A leucine near the middle of this site draws side chains from both the first and the second binding loop of the nanobody that covers it. It belongs to a predicted DNA-binding protein from Desulfobacula, whose sequence here may be only one domain. Around it lie more leucines, two prolines, a glycine and a few polar residues, on helices and the loops beside them. All structures and binding effects described here are computed, not measured, so whether any design really binds is unknown.

Target sequence: MDTATFIKVSRKALGLTQDQLSPLINKKRYNISFYESGKTTPPGDVVLKIIQLRFPELCLSDTHSKSEDNPKTGKKQTESPKMLVA
Starting nanobody: EVQLVESGGGLVQAGGSLRLSCAASGFTGDIAFMYWYRQAPGKEREWVAAISEYGVTSYADSVKGRFTISRDNSKNTVYLQMNSLKPEDTAVYYCNVLERRYGGPNRSYWGQGTQVTVSS

This is the structural model for those sequences.
């Protein structure tokens, strides 16, 4: 998996638009567009930040505050019209 | 129903501090990301700070070292501690919350905003 594919797949896995990812990695949306198209290579700190966002357990963080995975009962996820229509 | 209630804004002298809160209620899914944005009169809205579900933070360069974002997951509340305030920090501050959705993009919700005015 190349870096461009990794960034795009990770952003989509996080459910983010490029504009929403922009503040999390402190890069402009056009930088992200260039990274995802392969036009420019992202700095290593950008890649590490995305890893922290997607795989926090791999960054040796204390998982104490993140052990809670609330098993909230999900409702219909018919999101187009959108959710509250149902 | 989903509600976002911002509070903590006001008038403060330069060099002072304020703490903003955004209380989120009515969500059925997990809150994946919480953001603060601000908009000064006649300017485009700009991001200020962001925090992930797992506490990963990021800040705009203009506020680094002065502002701190945090969240209390037990209250579904995000905070913005603003120290060393400057007149250029004067703006309406907006909370933006992204609710996690399965099989698609997160769902975005915005608060109504809270005014912060920093006098020199």
């Amino acid at each position: 998996m190349d870096t461009a594919t990794f960034i795009k797949v990770s952003r989509k896995a996080l459910g983010l638009t490029q504009d929403q990812l922009s503040p999390l990695i402190n890069k402009k949306r056009y930088n992200i567009s260039f990274y995802e198209s392969g036009k420019t290579t992202p700095p290593g700190d950008v890649v590490l930040k995305i890893i922290q966002l997607r795989f926090p357990e791999l960054c040796l963080s204390d998982t104490h505050s993140k052990s809670e995975d609330n098993p909230k009962t999900g409702k219909k996820q018919t999101e187009s019209p959108k959710m509250l229509v149902a | 129903e989903v509600q976002l209630v911002e509070s903590g804004g006001g008038l403060v002298q330069a060099g002072g501090s304020l703490r903003l809160s955004c209380a989120a209620s009515g969500f059925t899914g997990d809150i994946a990301f919480m953001y603060w944005y601000r908009q000064a009169p006649g300017k485009e809205r700009e991001w200020v700070a962001a925090i992930s579900e797992y506490g990963v933070t990021s800040y705009a360069d203009s506020v680094k070292g002065r502002f701190t974002i945090s969240r209390d997951n037990s209250k579904n509340t995000v905070y913005l501690q603003m120290n060393s305030l400057k007149p250029e920090d004067t703006a309406v501050y907006y909370c933006n919350v992204l609710e996690r959705r399965y099989g698609g993009p997160n769902r975005s919700y915005w608060g109504q905003g809270t005014q912060v005015t920093v006098s020199s």

Residues are numbered sequentially along each chain. The leucine is the target's Leu24. In the starting nanobody, Phe33 in CDR1 packs on Leu14, Leu16 and Leu24 of the target, and Tyr35 hydrogen-bonds to the backbone of Gln20 while packing on Gln20, Pro23 and Leu24. In CDR2, Ala50 packs on Leu24, Tyr54 on Pro56, and Val56 on Lys49, Gln52 and Leu53. Ser58 hydrogen-bonds to the backbone of Pro23 and Leu24, and the backbone of Thr57 bonds to Lys49. In CDR3, Leu98 packs on Gln20, and Asn106 hydrogen-bonds to the backbone of Leu14 and Gly15. Two framework residues contribute as well: Trp47 packs on Pro23 and Asn26, and Asp61 hydrogen-bonds to Asn26.

The first design carries the mutations Tyr35Arg, Asn106Asp and Ser108Asn. Together they are predicted to be strongly deleterious, and the starting nanobody remains the best design so far. No reliable arrangement is predicted for the variant, so its new contacts cannot be read. What is at stake is clear from the old ones: Tyr35 and Asn106 both hydrogen-bond to the target's backbone, while Ser108 only grazes Gln20. Arg35 probably suits its place poorly because it puts a charge where an aromatic ring packed on Pro23 and Leu24.

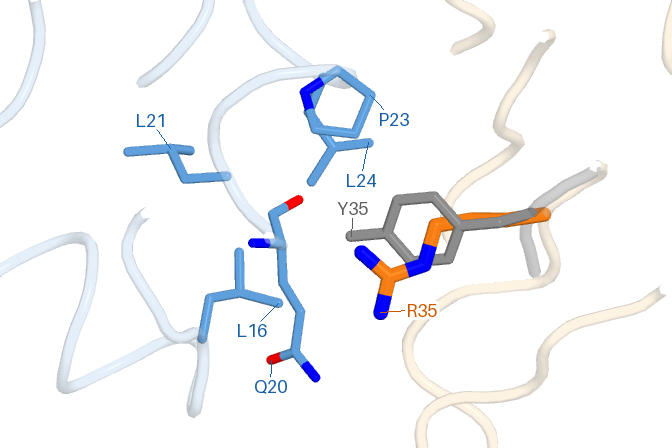
Tyr35Arg, with the variant laid onto the earlier design's pose, near Leu16, Gln20, Leu21, Pro23 and Leu24 of the target; the old side chain is gray, the new one orange and the target's residues blue. Here and below, any dashes link polar atoms that lie close in one sampled model; some don't hold up in repeat predictions, and the text doesn't count them.

The next design combines Val56Asn, Ser58Asn and Arg101Ser, and is predicted to be neutral, so the best design so far does not change. The binder shifts on the target. Asn56 keeps only light touches on Gln52 and Leu53, and Asn58 holds its hydrogen bonds to the backbone of Pro23 and Leu24 but no longer packs on Leu24. Position 101 has no steady contact before or after. Elsewhere, Ala50 loses Leu24, Thr57 loses its bond to Lys49, and Asp61 loses Asn26. The contacts alone would suggest a weaker complex, and they do not explain the even result.

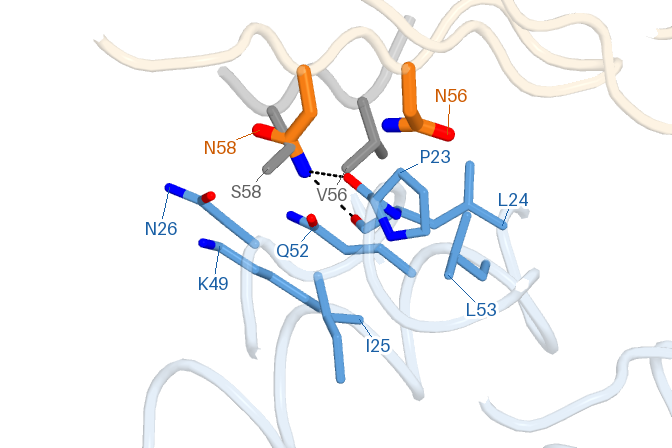
Ser58Asn and Val56Asn, near Pro23, Leu24, Ile25, Asn26, Lys49, Gln52 and Leu53 of the target.

A single mutation comes next, Ala50Pro in CDR2. It is predicted to improve binding, and it becomes the best design so far. Ala50 packs on Leu24 alone; Pro50 packs on both Pro23 and Leu24. The binder shifts, and Tyr35 gives up its packing on Leu24. The gain plausibly comes from proline's larger nonpolar surface, which suits a nonpolar patch.

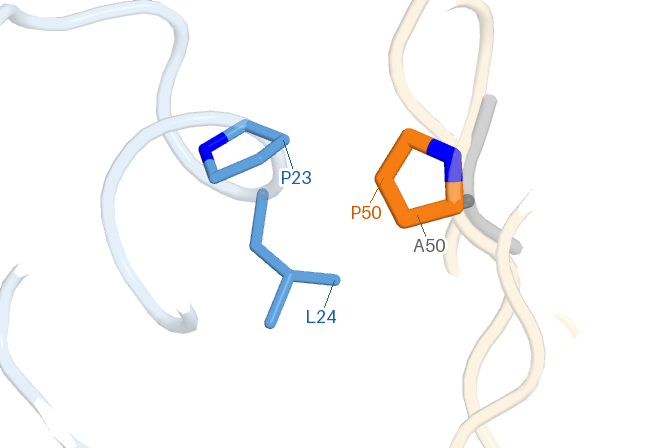
Ala50Pro, near Pro23 and Leu24 of the target.

Phe33Leu, Ser58Gly and Tyr102Lys are then added to that design, and the set is predicted to destabilize the complex severely. The best design so far stands. Leu33 still packs on Leu16 and Leu24 but loses Leu14. Ser58, which now hydrogen-bonds to the backbone of Pro23 and packs on Leu24, gives way to a glycine that only brushes Pro23. Having no side chain, glycine cannot replace that bond, which may be part of the loss. Position 102 makes no steady contact in either version.

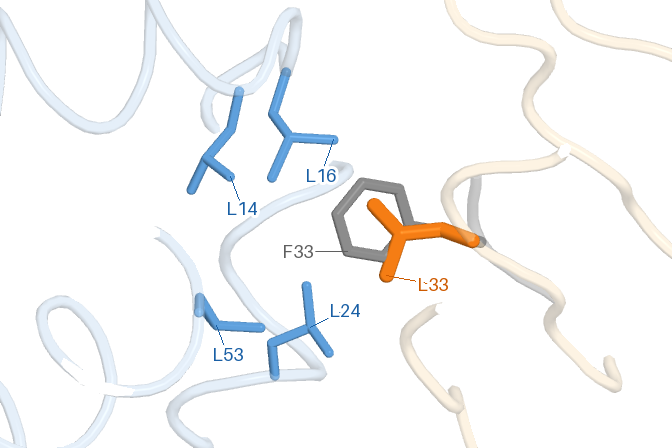
Phe33Leu, near Leu14, Leu16, Leu24 and Leu53 of the target.

The next design takes Tyr54Leu, Tyr59Ser and Ser108Val. It is predicted to be highly damaging, and it is not carried forward. Tyr54 packs on Pro56, whereas Tyr59 and Ser108 make only slight contact, with Asn26 and Gln20 respectively. The variant has no dependable predicted arrangement, and the modest old contacts do not account for so large a drop.

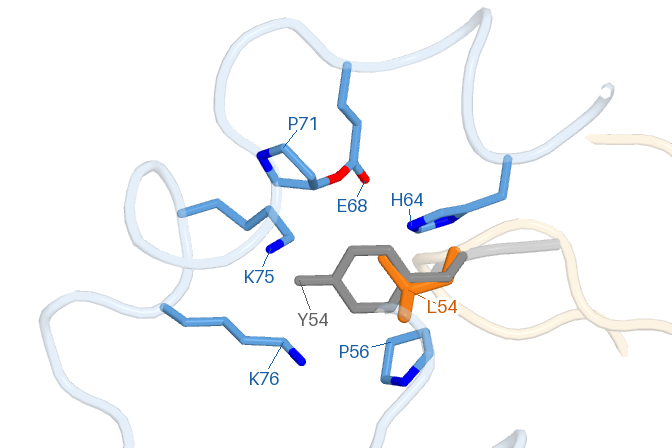
Tyr54Leu, with the variant laid onto the earlier design's pose, near Pro56, His64, Glu68, Pro71, Lys75 and Lys76 of the target.

Phe33Arg, Ser52Ile and Asn106Ser follow, and they too are expected to hurt binding badly, leaving the best design so far in place. Phe33 sits against three target leucines, a poor setting for the charge of arginine. Ser52 touches Leu53 only lightly, and Asn106 hydrogen-bonds to the backbone of Leu14 and Gly15. The variant's own contacts cannot be trusted, so the blame cannot be divided.

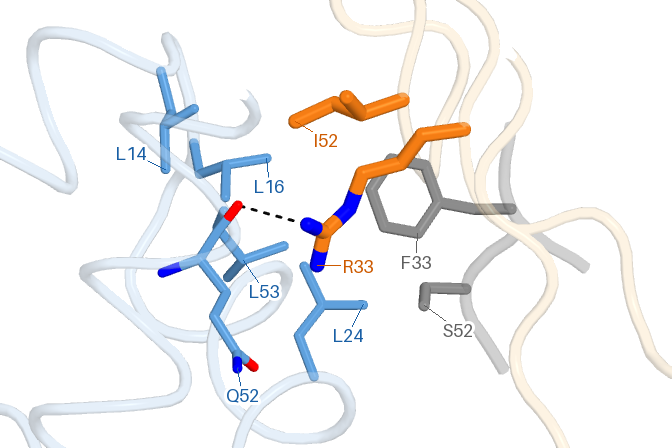
Phe33Arg and Ser52Ile, near Leu14, Leu16, Leu24, Gln52 and Leu53 of the target.

Another design brings together Phe33Leu, Tyr54Glu and Thr57Arg, and is predicted to be sharply deleterious; the best design so far is kept. Here again the model settles on no clear placement. The mutations replace the ring facing the leucines, the ring on Pro56, and a threonine whose backbone, not its side chain, bonds to Lys49. Leucine is nonpolar like phenylalanine but smaller, so it may fill the space less well.

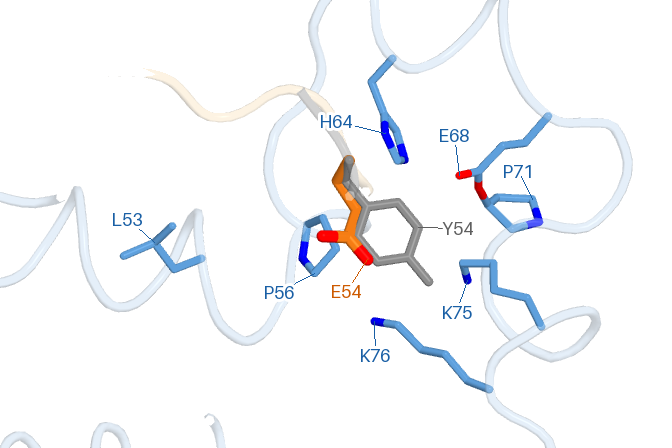
Tyr54Glu, with the variant laid onto the earlier design's pose, near Leu53, Pro56, His64, Glu68, Pro71, Lys75 and Lys76 of the target.

With Phe33Ile, Tyr54Lys and Leu98Phe, the complex is again predicted to be greatly destabilized, and the best design so far is unchanged. Ile33 is another smaller, nonpolar stand-in for the ring. Lys54 replaces the tyrosine on Pro56, and Phe98 replaces a leucine that packs on Gln20. With no trustworthy arrangement for the variant, the three effects remain tangled.

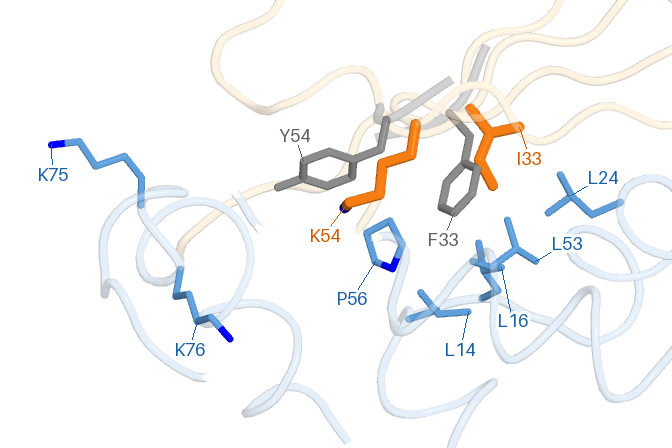
Tyr54Lys and Phe33Ile, near Leu14, Leu16, Leu24, Leu53, Pro56, Lys75 and Lys76 of the target.

The following design restores alanine through Pro50Ala and adds Tyr102Arg and Pro105Glu. It is predicted to impair binding, though less drastically, and is set aside. Ala50 keeps Leu24 but loses Pro23, in line with its smaller nonpolar surface. Glu105 packs on Thr17, where Pro105 only skimmed Gly15, and position 102 stays without steady contact. As the binder shifts, Tyr35 regains Leu24 and Ser58 regains a hydrogen bond to its backbone, yet these gains do not offset the predicted loss.

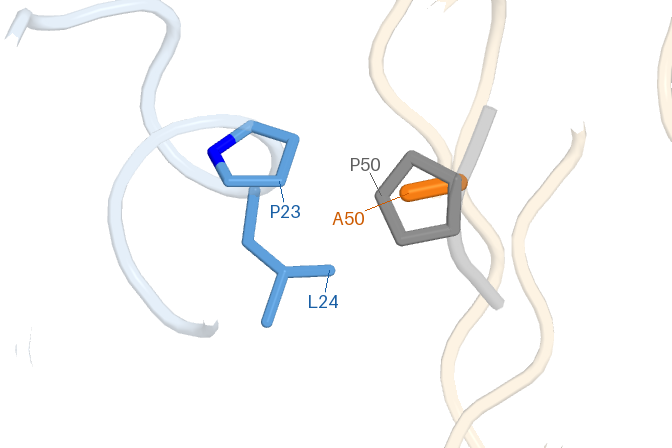
Pro50Ala, near Pro23 and Leu24 of the target.

Tyr35Lys, Ser58Arg and Asn106Ile come together in the next design, which is predicted to be severely damaging and does not displace the best design so far. All three original side chains hydrogen-bond to the target's backbone. Isoleucine, being nonpolar, cannot do so through its side chain. The variant's contacts are too uncertain to show what the two charged residues do.

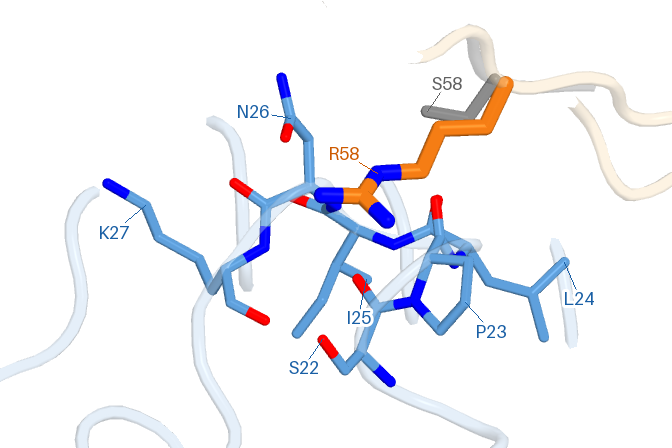
Ser58Arg, with the variant laid onto the earlier design's pose, near Ser22, Pro23, Leu24, Ile25, Asn26 and Lys27 of the target.

Phe33Val, Tyr35Asn and Ser108Val make up another design, and a large loss of binding is predicted; the best design so far holds. Two neighboring aromatic residues disappear at once, and neither valine nor asparagine offers a ring or comparable bulk. That is a likely contributor, although no firm arrangement is predicted and the mutations cannot be separated.

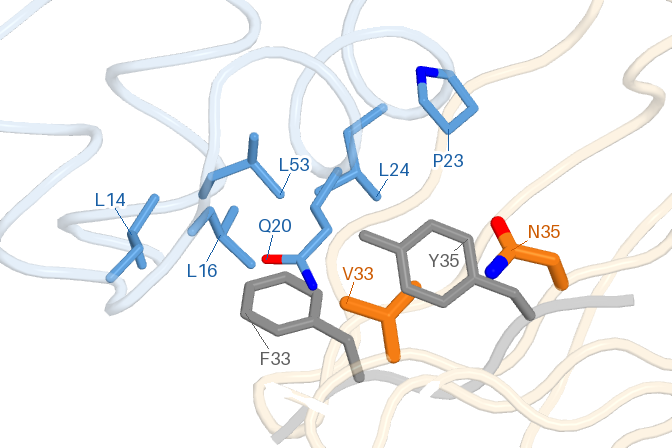
Phe33Val and Tyr35Asn, near Leu14, Leu16, Gln20, Pro23, Leu24 and Leu53 of the target.

Gly29Ser, Ser58Asn and Pro105Glu are introduced next. The combination is predicted to be beneficial and becomes the best design so far. Asn58 hydrogen-bonds to the backbone of both Pro23 and Leu24, where Ser58 reached only that of Pro23, and it still packs on Leu24. Its longer polar side chain may help here. Glu105 lightly touches Gly15 and Thr17, and position 29 has no steady contact. The share of each mutation is unknown.

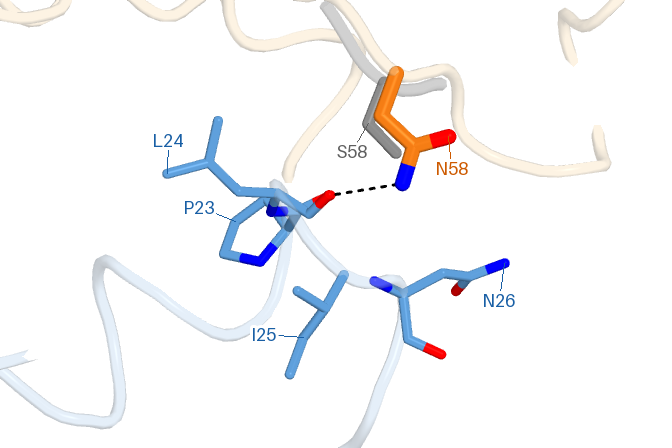
Ser58Asn, near Pro23, Leu24, Ile25 and Asn26 of the target.

On that background, Tyr54Met, Asn58Gly and Tyr102Trp are predicted to be deleterious, and the best design so far is retained. Met54 still packs on Pro56, and Trp102, like Tyr102, finds no steady partner. The visible loss is at position 58, where glycine has no side chain to bond with and merely brushes Pro23. A new hydrogen bond from Asp61 to Asn26 does not make up for it.

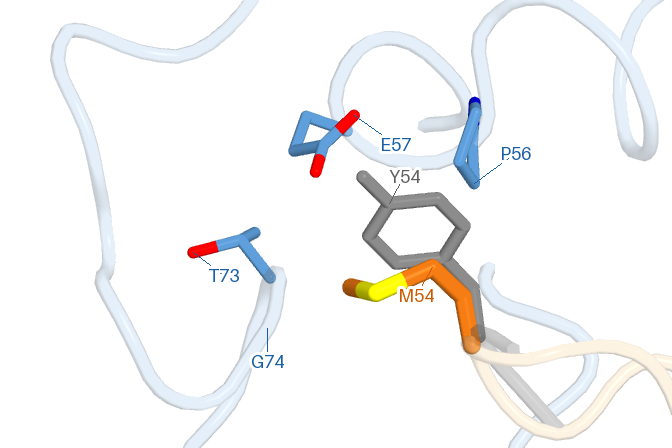
Tyr54Met, with the old binder laid onto the new pose, near Pro56, Glu57, Thr73 and Gly74 of the target.

Tyr35Lys is now made alone. It is predicted to be profoundly damaging, and the best design so far stays as it is. With nothing else altered, the effect belongs to this position. Tyr35 bonds to the backbone of Gln20 and packs on Gln20 and Pro23; lysine replaces its ring with a flexible, charged chain, a plausible reason for the loss, though the variant's own contacts are unclear.

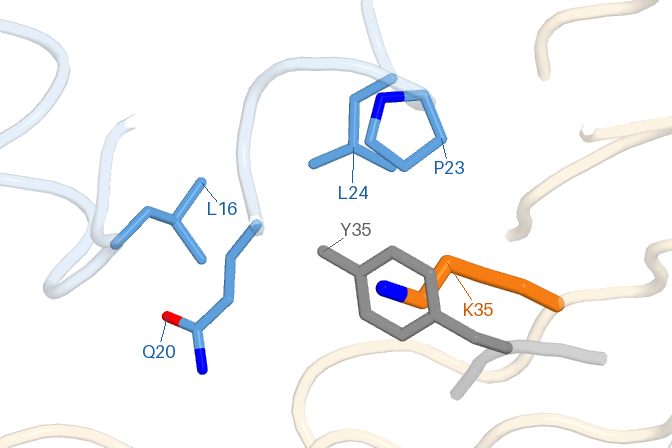
Tyr35Lys, near Leu16, Gln20, Pro23 and Leu24 of the target.

Ser52Asn, also made alone, is predicted to impair binding, and it is not adopted. Asn52 touches Leu53 as lightly as Ser52 did. The only recorded loss is nearby, where Asn58 stops packing on Leu24. That may contribute, but the contacts give no full explanation.

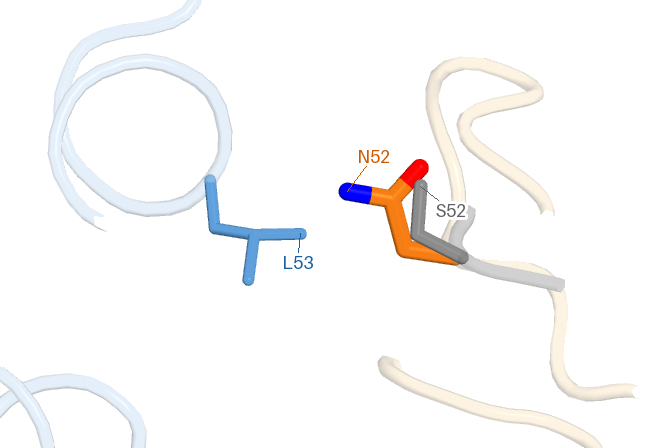
Ser52Asn, near Leu53 of the target.

Glu53Ile, Tyr54Arg and Tyr102Pro then enter together. They are predicted to stabilize the complex, and this becomes the best design so far. Arg54 packs on Pro56 just as Tyr54 did, while positions 53 and 102 have no steady contact before or after. The binder shifts slightly in some way the contacts do not capture, and they leave the improvement unexplained.

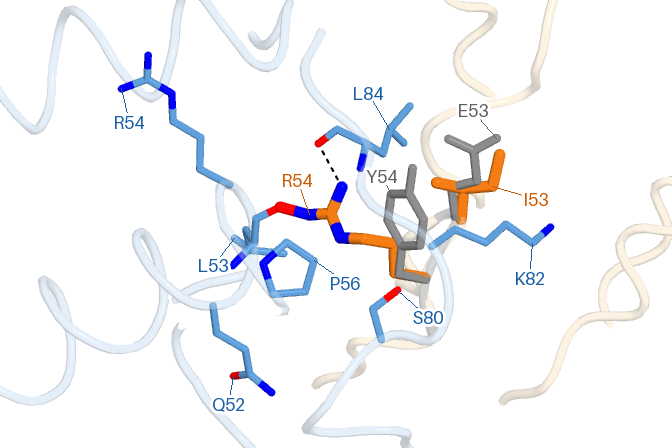
Tyr54Arg and Glu53Ile, with the old binder laid onto the new pose, near Gln52, Leu53, Arg54, Pro56, Ser80, Lys82 and Leu84 of the target.

Phe33Trp, Tyr35Trp and Thr57Met are tried on this background and are predicted to be strongly detrimental, so the best design so far remains. Trp33 keeps Leu24 but exchanges Leu14 and Leu16 for Leu53 and Ala86. Trp35 still packs on Gln20 and Pro23 without the hydrogen bond to Gln20, and Met57 packs on Pro81 as the backbone bond to Lys49 disappears. Trp47, Pro50 and Val56 each lose a contact too. Tryptophan's greater size may force this rearrangement: an aromatic ring alone is not enough.

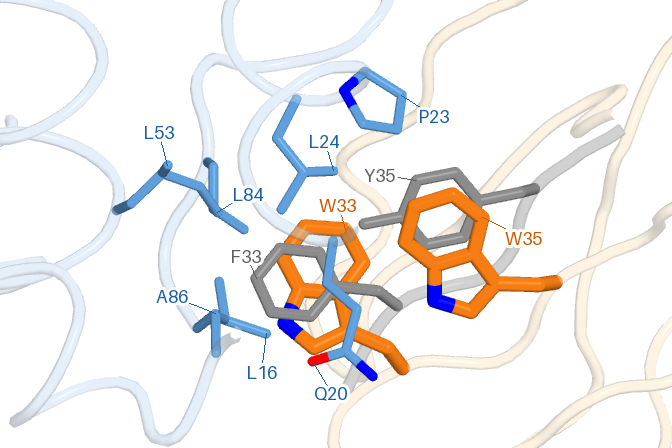
Phe33Trp and Tyr35Trp, near Leu16, Gln20, Pro23, Leu24, Leu53, Leu84 and Ala86 of the target.

Leu98Gln, Arg100Lys and Asn106Arg form another design, predicted to be very harmful to binding, and the best design so far is again kept. Gln98 adds a hydrogen bond to Gln20 while still packing on it. Lys100 trades a faint touch on Leu84 for one on Ala13, and Arg54 gains packing on Ala86. Arg106, however, only packs on Gly15, and the hydrogen bonds to Leu14 and Gly15 are gone. Arginine's bulk and charge may not suit that spot.

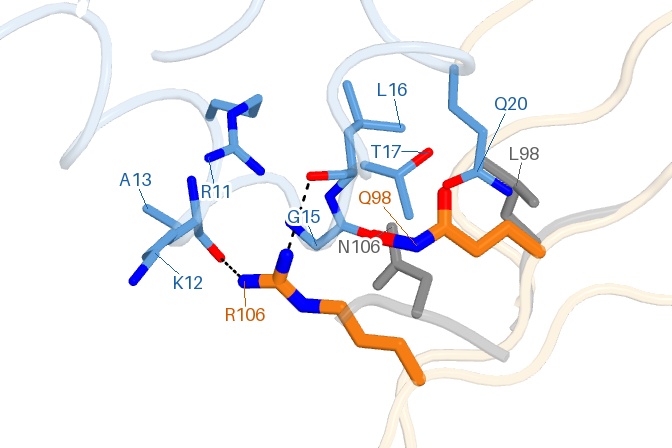
Asn106Arg and Leu98Gln, with the old binder laid onto the new pose, near Arg11, Lys12, Ala13, Gly15, Leu16, Thr17 and Gln20 of the target.

The overall best is therefore the design that gained Glu53Ile, Tyr54Arg and Tyr102Pro, on top of Ala50Pro, Gly29Ser, Ser58Asn and Pro105Glu. It is predicted to bind far better than the starting nanobody.

Final nanobody: EVQLVESGGGLVQAGGSLRLSCAASGFTSDIAFMYWYRQAPGKEREWVAPISIRGVTNYADSVKGRFTISRDNSKNTVYLQMNSLKPEDTAVYYCNVLERRPGGENRSYWGQGTQVTVSS

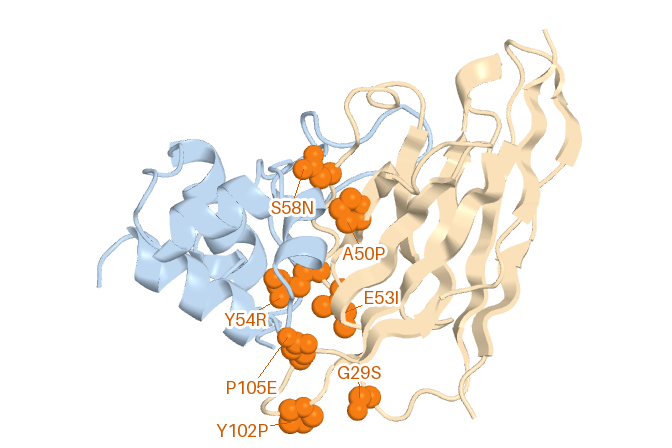
The whole final complex, with the target in pale blue, the binder in pale orange, and the side chains that differ from the start as orange spheres.

What this target appears to want is a mostly nonpolar surface that also hydrogen-bonds to exposed backbone. The clearest lessons come from mutations made alone: the predictions favor proline over alanine at position 50, against Pro23 and Leu24; tyrosine over lysine at 35, where ring and hydrogen bond work together; and serine over asparagine at 52. At 33, they favor keeping phenylalanine against the leucines, since smaller nonpolar, charged and larger aromatic replacements all appear only in losing designs, though always in company. Asn106 likewise seems worth keeping for its bonds to Leu14 and Gly15; even serine, also polar, occurs only in a losing set. Position 58 favors a small polar side chain, asparagine or serine, while glycine and arginine appear only among losses. Position 54 is less clear: arginine belongs to a winning set but lysine to a losing one, so positive charge is not the lesson. Leu98 is best left alone, with the same doubt about shared blame. The predictions advise against placing charge at 33 or 35, and against giving up the side chains that bond to the target's backbone.